# Binding a thioesterase-like protein from Thalassospira

This site on a thioesterase-like protein from Thalassospira mixes nonpolar helical surface with a strand and charges of both signs. The chemical problem is to cover that surface without paying too much for the water stripped from its polar groups. The binder is a helical miniprotein of 67 residues. Nothing here has been measured: all structures and binding effects are computed.

Target sequence: MLESYRGTVPKDWIDFNGHVNVGYYVVGFDLGSVAFLDAVGMGRTYPERRGFSTFALEMHITYDREIHLNDPFVIHTQILDCDHKRIHMYHELRHGTEGWLSATNEIITMHIDMKTRRSAAFPDDVQKTLDLIRDAHRDLPVPSGVGRKIGIRRAG

Starting binder: MSRSEREYLEAAKELLRVAKSPNSSVDDLIEALLKVRGFAGDLDEDELELLRERNPEVYEFVIEMRR

Predicted structure:
């Protein structure tokens, strides 16, 4: 998996109980997703330059171990698949120095034409880049959390 | 095969290595992608400036290719 973002848990993420609010884990994952999208030519200036953006369609998040105020954290990213307008990604949020897994996010994004507000194919140059990375990542092990369903697991 | 084709293939091999490596970051990926896209002629003006900043030797070759 690629290291897509590295940072420190800020005070703004902490609720009145002293815990990182579950919604701010999404912000953490988004920092990694945005950094990856920037690398493939769909970063912060992409809507301005080319008139397209990406929107999240689905997320499946698991929470294994809490991070705390001032903890270093790292986001790792792997591309699971892409087609002509969608990207299927998997992210891990890990403690930045101790390395333990804190949370995971399996996400699908859609490429959107900002003028029409409808889905649109990636430009050819972006598609070539995504295909290269997808094919490289296809040789990596599929993370064990991919495709996990929400449910109560009962002993048999 | 031509010099530009050979440079493209070498850059593509490096990109695959970076993409698969557990020690690589997005910054490493950006640099490798700038090479591949540069040799393919796919960079716009803003991206060429980033290539110039990150890898001036590759930038000079890419600019020469476009002449």
């Amino acid at each position: 998996m690629l290291e897509s973002y590295r940072g420190t848990v800020p005070k703004d993420w902490i609720d009145f109980n002293g815990h990182v609010n579950v919604g701010y884990y999404v912000v953490g994952f988004d920092l990694g997703s945005v950094a990856f999208l920037d690398a493939v030519g769909m970063g912060r200036t992409y809507p301005e330059r080319r008139g397209f953006s990406t929107f999240a369609l689905e997320m499946h998040i698991t929470y294994d171990r809490e991070i705390h105020l001032n903890d270093p954290f790292v986001i790792h990213t792997q591309i699971l698949d892409c087609d002509h307008k969608r990207i299927h990604m998997y992210h891990e949020l890990r403690h930045g120095t101790e390395g333990w897994l804190s949370a995971t996010n399996e996400i699908i994004t859609m490429h959107i034409d900002m003028k029409t507000r409808r889905s649109a194919a990636f430009p050819d140059d972006v598609q070539k880049t995504l295909d290269l990375i997808r094919d490289a990542h296809r040789d990596l092990p599929v993370p064990s959390g991919v495709g996990r369903k929400i449910g109560i697991r009962r002993a048999g | 095969m031509s010099r530009s084709e050979r440079e493209y293939l070498e850059a593509a091999k490096e990109l695959l290595r970076v993409a698969k490596s557990p020690n690589s970051s997005v910054d490493d990926l950006i640099e490798a992608l700038l090479k591949v896209r540069g040799f393919a002629g796919d960079l716009d003006e803003d991206e060429l400036e980033l290539l110039r900043e990150r890898n001036p030797e590759v930038y000079e070759f890419v600019i020469e290719m476009r002449r």

Each mutant is built on the current lead, initially the starting binder, and compared with it. Residues belong to the binder unless marked as the target's.

## The first helix and its neighbours

Mutant 1 has tryptophan in place of Lys20, histidine in place of Ser25 and glycine in place of Asp42. Lys20 lies against target Ala136 and forms a salt bridge with target Asp139. Ser25 grazes target Leu2 and Glu3, and Asp42 grazes target Lys128. Predicted affinity, relative to the current lead, decreases. No reliable bound structure emerges. Losing the salt bridge may matter, but the three effects cannot be separated.

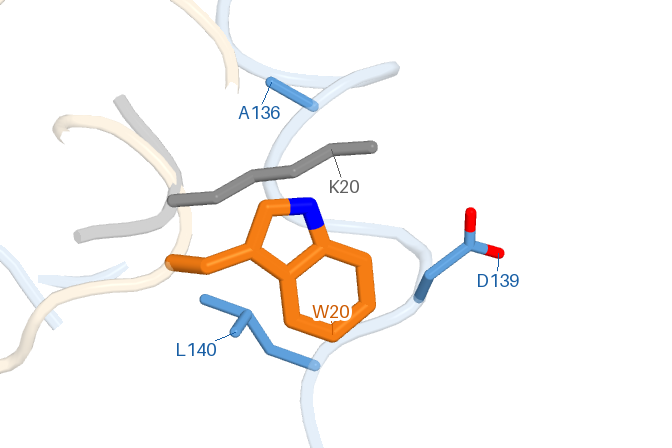
Tryptophan (orange) in place of Lys20 (gray), with target Ala136, Asp139 and Leu140 in blue. Dashes in these pictures mark polar contacts in a single prediction; the description keeps to bonds found in a majority of the models.

Mutant 2 carries phenylalanine in place of Leu16 and tryptophan in place of both Leu33 and Asp44. The leucines touch target Ala136 and Thr129 respectively, and Asp44 pairs with target Arg49. Modelled affinity worsens. The binder's placement becomes uncertain, perhaps because of the added bulk, the missing charge pair, or both.

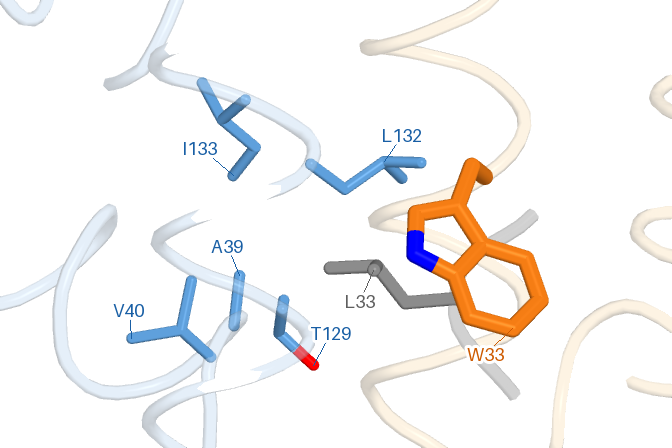
Tryptophan in place of Leu33, with target Val40, Thr129 and Ile133.

Mutant 3 puts tryptophan in place of Leu16 and lysine in place of both Val26 and Asp42. Leu16 meets target Ala136, and Asp42 brushes target Lys128. Val26 rests on target Ser4 and Ala35 and shares a backbone hydrogen bond with target Glu3. The combination is a predicted loser for binding. Without a trustworthy complex the cause is unclear, though a charge may be poorly accommodated where valine sits.

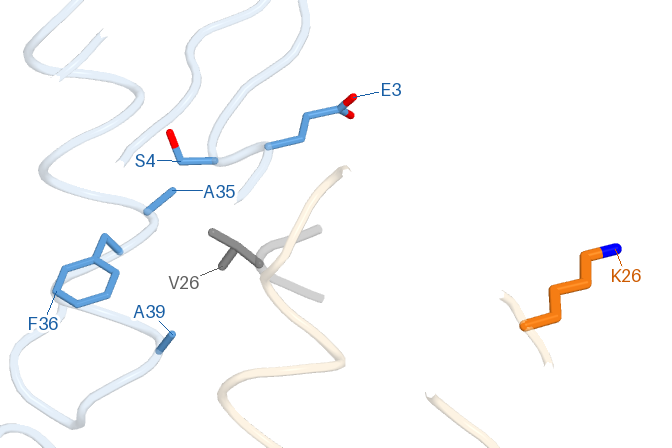
Lysine in place of Val26, overlaid on the earlier design's pose, with target Glu3, Ser4 and Ala35.

Mutant 4 has only lysine in place of Leu15, which contacts target Leu132. Computed affinity falls. No dependable binding mode is found, probably because a charged side chain is a poor substitute in a leucine-to-leucine contact.

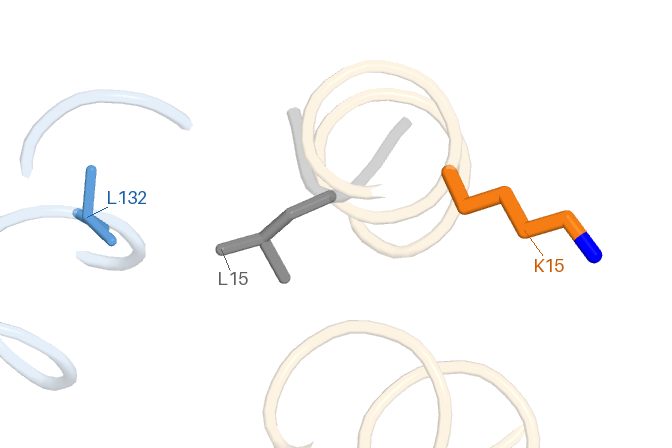
Lysine in place of Leu15, overlaid on the earlier design's pose, with target Leu132.

## The second helix and nearby positions

Mutant 5 combines threonine in place of Ser25, tyrosine in place of Ile30 and glutamate in place of Asp46. Ile30 sits on target Ala39, while Ser25 only skims target Leu2 and Glu3, and Asp46 skims target Arg49. Predicted affinity improves, and all three mutations enter the current lead. Thr25 now rests against target Glu3, Tyr30 keeps the contact with target Ala39, and Glu46 has no steady partner. Val26 also reaches target Phe36. Closer packing around the start of the second helix may explain the gain, although no mutation is tested alone.

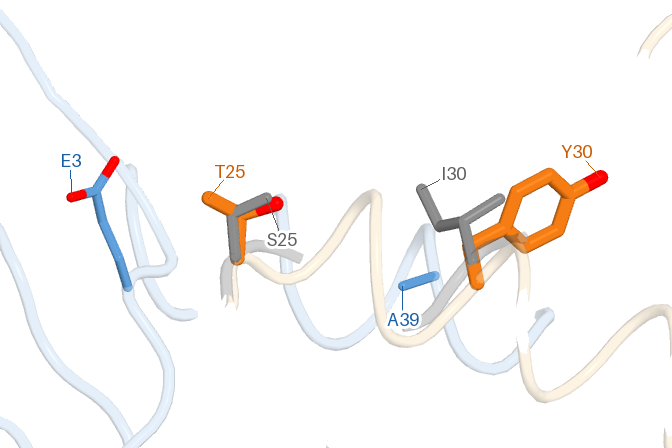
Threonine in place of Ser25 and tyrosine in place of Ile30, with target Glu3 and Ala39.

Mutant 6 has lysine in place of Leu29, which nestles among target Leu2, Phe36 and Ile133. This is a heavy loser for predicted binding. The binder cannot be placed with confidence, most likely because these nonpolar neighbours offer nothing to offset a buried charge.

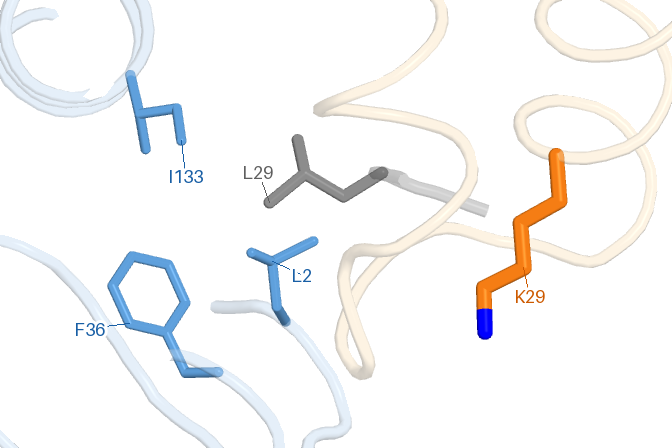
Lysine in place of Leu29, overlaid on the earlier design's pose, with target Leu2, Phe36 and Ile133.

Mutant 7 brings methionine in place of Val18, leucine in place of Ala19 and lysine in place of Leu33. Val18 scarcely reaches target Leu2, the Ala19 backbone hydrogen-bonds to target His137, and Leu33 touches target Val40 and Thr129. Expected affinity decreases sharply. No credible complex results. A lysine near target Val40 is a plausible cost, but the other mutations may contribute.

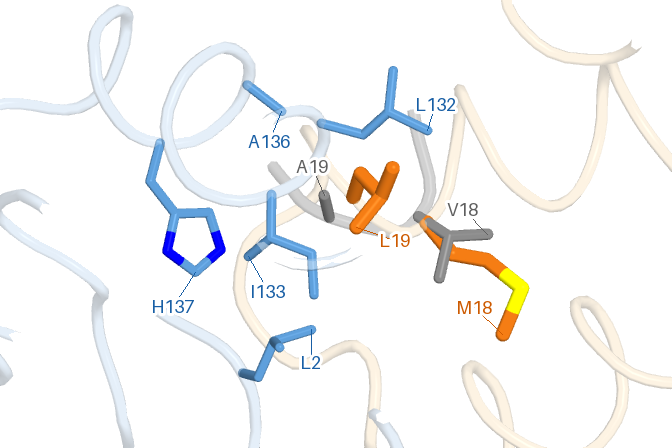
Leucine in place of Ala19 and methionine in place of Val18, with target Leu2, Ile133 and His137.

## The edges of the site

Mutant 8 has tyrosine in place of Lys20, which in the current lead lies along target Ala136, Asp139 and Leu140 and forms a salt bridge with the aspartate. Modelled affinity worsens greatly. The bound arrangement is unresolved. Tyrosine, like the earlier tryptophan, cannot supply a positive charge, which suggests that the salt bridge matters.

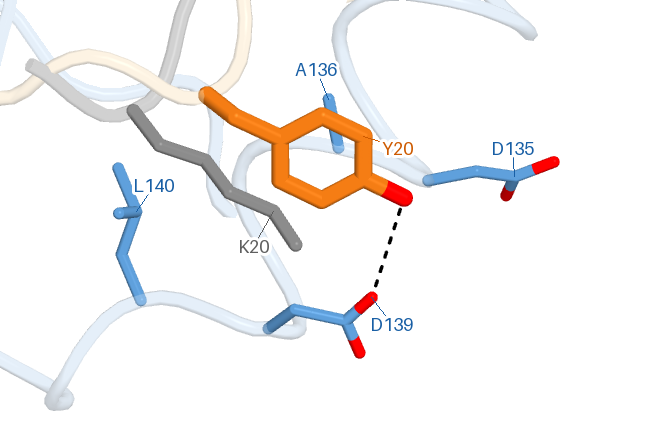
Tyrosine in place of Lys20, with target Ala136, Asp139 and Leu140.

Mutant 9 puts arginine in place of Ser24, a loop residue whose backbone hydrogen-bonds to that of target Glu3. The mutation is about neutral for predicted binding and is not kept. The hydrogen bond persists, presumably because it does not depend on the side chain.

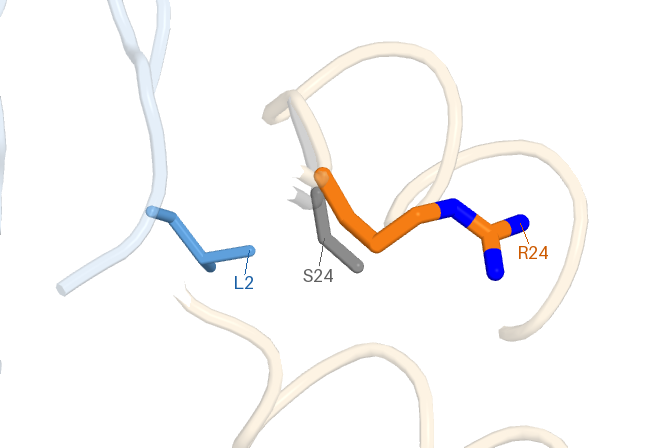
Arginine in place of Ser24, with target Leu2.

Mutant 10 has lysine in place of Leu16, which touches target Ala136. Computed affinity increases, and Lys16 joins the current lead. The lysine still lies on target Ala136. Elsewhere, Asp42 gains contact with target Asp125, and Lys20 loses target Leu140. Lysine's hydrocarbon stem may preserve the packing while its charged tip stays in water, though the contacts do not clearly explain the gain.

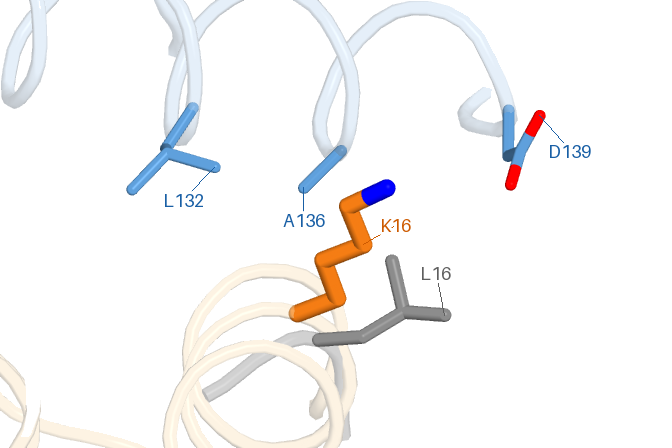
Lysine in place of Leu16, with target Leu132, Ala136 and Asp139.

Mutant 11 carries lysine in place of Glu47, a third-helix residue in slight contact with target Arg49. Predicted affinity is much worse. Lys47 finds no stable partner, and salt bridges disappear between Arg37 and target Asp125 and between Asp42 and target Lys128. Reversing the charge near the target's arginine may push this side of the binder out of position.

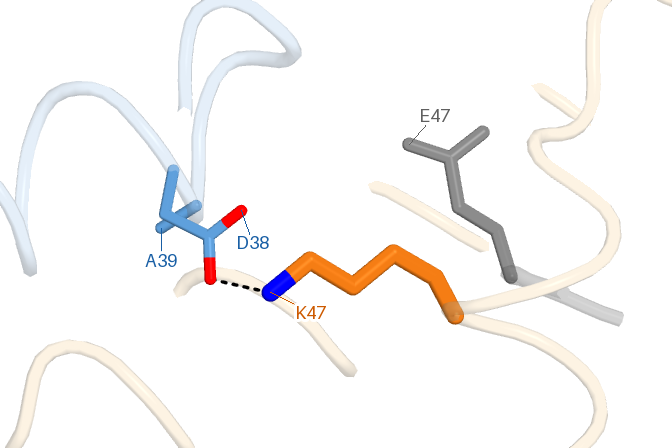
Lysine in place of Glu47, with the old binder overlaid on the new pose and target Asp38 and Ala39 shown.

## The nonpolar centre

Mutant 12 has tryptophan in place of Val26 and phenylalanine in place of both Tyr30 and Arg37. Val26 bonds to the backbone of target Glu3 and touches target Ser4, Ala35 and Phe36. Tyr30 covers target Ala39, and Arg37 pairs with target Asp125. The set is a predicted loser for binding by a wide margin. No reliable geometry is available, so crowding at position 26 is only a guess.

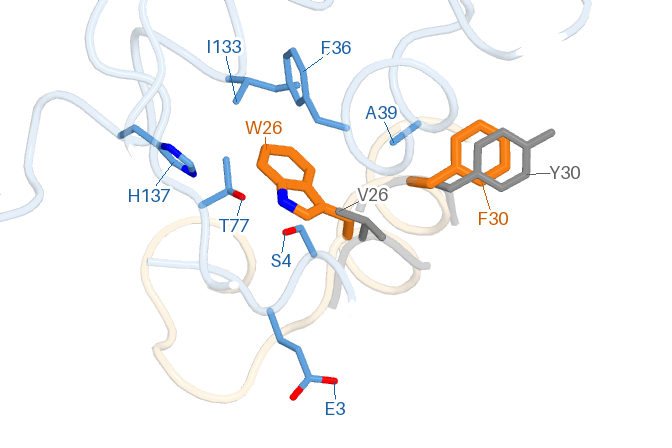
Tryptophan in place of Val26 and phenylalanine in place of Tyr30, with target Glu3, Ser4, Phe36 and Ala39.

Mutant 13 combines leucine in place of Ala19, leucine in place of Tyr30 and alanine in place of Leu33. Ala19 offers a backbone hydrogen bond to target His137, Tyr30 meets target Ala39, and Leu33 meets target Val40 and Thr129. Expected affinity rises, and all three mutations pass into the current lead.

Leu19 keeps the hydrogen bond and adds packing against target Ile133, Ala136 and His137. Leu30 stays on target Ala39, which Ala33 just brushes. Leu29 trades target Ile133 for target Ala39 and Val40, and Glu46 reaches target Arg49. Val26 loses target Phe36, and Arg37 loses its salt bridge. More bulk at 19 and less at 33 may let the helices settle differently. Leu19 also appears in mutant 7, so any benefit from it seems to depend on the accompanying mutations.

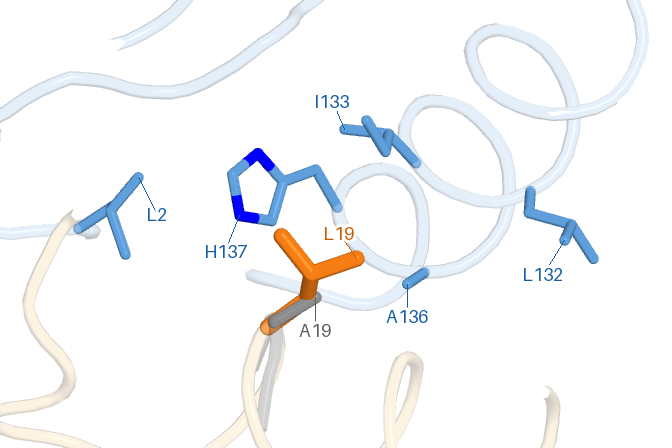
Leucine in place of Ala19, with target Ile133, Ala136 and His137.

Mutant 14 puts phenylalanine in place of Leu29, now surrounded by target Leu2, Phe36, Ala39 and Val40. Modelled affinity worsens. The ring exchanges target Val40 for target Ile133, and Tyr8, Ala12 and Ala33 gain contacts. However, Ser24 loses its hydrogen bond to target Glu3, Thr25 leaves that same residue, and Val26 leaves target Ala35. The larger side chain appears to lever the loop away from the target's strand.

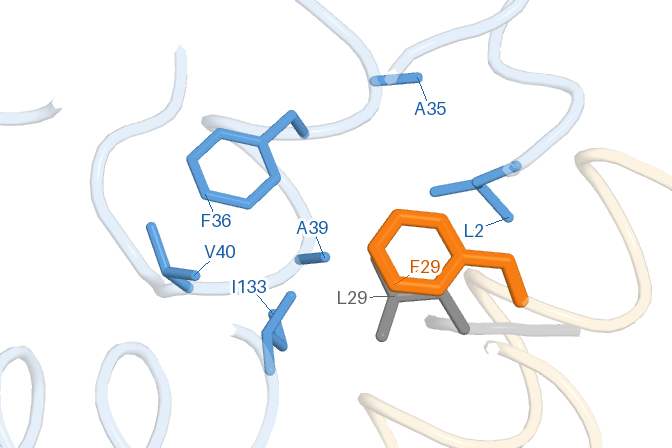
Phenylalanine in place of Leu29, with target Leu2, Phe36, Val40 and Ile133.

## The acidic loop and flanking helices

Mutant 15 has glutamate in place of Asp42, arginine in place of Glu47 and leucine in place of Tyr59. Asp42 touches target Asp125 and forms a salt bridge with target Lys128, Glu47 now forms one with target Arg49, and Tyr59 has no lasting target contact. This is a major loser for predicted binding. The complex is poorly defined. Repulsion at position 47 would agree with mutant 11, but it is not isolated here.

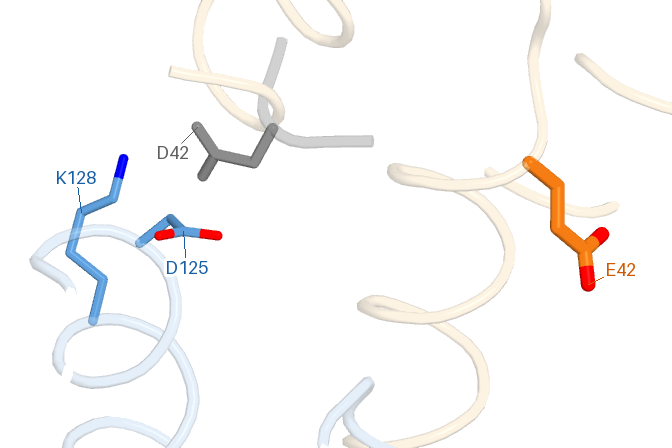
Glutamate in place of Asp42, overlaid on the earlier design's pose, with target Asp125 and Lys128.

Mutant 16 carries tryptophan in place of Lys16, isoleucine in place of Asp42 and histidine in place of Glu46. Lys16 contacts target Ala136, Asp42 engages target Asp125 and Lys128, and Glu46 lies against target Arg49. Computed affinity drops steeply. Trp16 touches target Asp135 and Ala136, His46 stays on target Arg49, and Ile42 keeps target Asp125 but cannot form a salt bridge. Arg37 pairs with target Asp125 again, yet also approaches the like charge of target Arg50. Leu15, Lys20 and Leu29 lose packing against target Leu132, Asp139 and Val40 respectively. These losses and the poorer charge matching probably outweigh the new contacts.

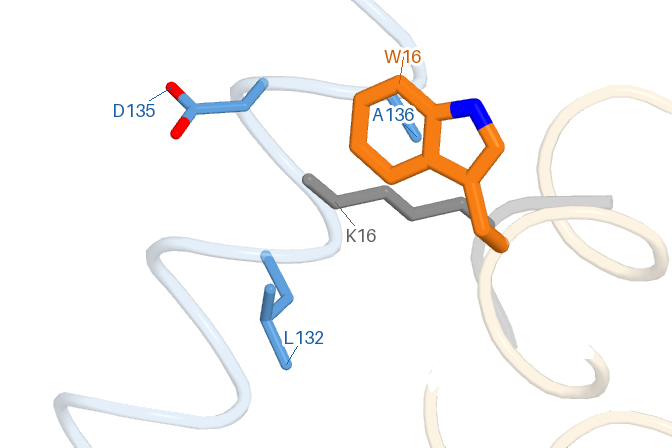
Tryptophan in place of Lys16, with target Leu132, Asp135 and Ala136.

## The whole interface

Mutant 13 is the best design overall and is predicted to bind far better than the starting binder, with a confidently modelled interface. It differs from the start by Lys16, Leu19, Thr25, Leu30, Ala33 and Glu46.

Final binder: MSRSEREYLEAAKELKRVLKSPNSTVDDLLEAALKVRGFAGDLDEEELELLRERNPEVYEFVIEMRR

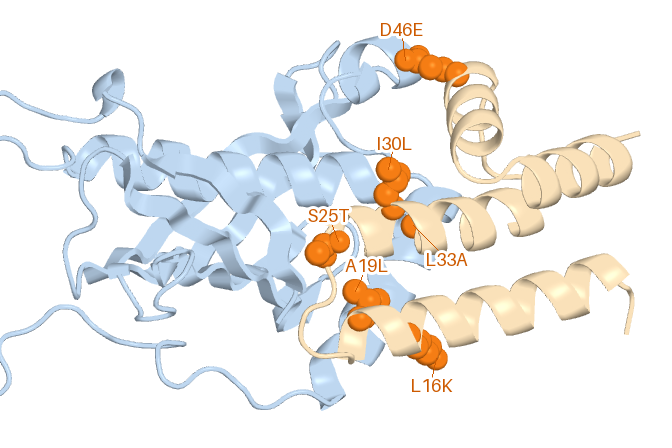
The final complex, with the target in pale blue, the binder in pale orange and side chains that differ from the start as orange spheres.

The predictions favor a centre of medium-sized aliphatic side chains: Leu15 on target Leu132, Leu19 by target Ile133 and Ala136, Leu29 among target Leu2, Phe36, Ala39 and Val40, and Leu30 on target Ala39. Leu19, Leu30 and the small Ala33 are supported only as a set. Beside this centre, the backbones of Ser24 and Val26 hydrogen-bond to target Glu3, with Thr25 packed alongside, and position 24 also tolerates arginine.

At the edges, the predictions favor lysine at 16 and complementary charges: Lys20 for target Asp139, Asp42 for target Lys128, and Asp44 and Glu47 for target Arg49. They disfavor lysine at 15 or 29, an aromatic ring at 20 or 29, and a positive charge at 47. Tryptophan at 16, 26, 33 or 44 also looks risky, although that evidence comes only from combined mutations.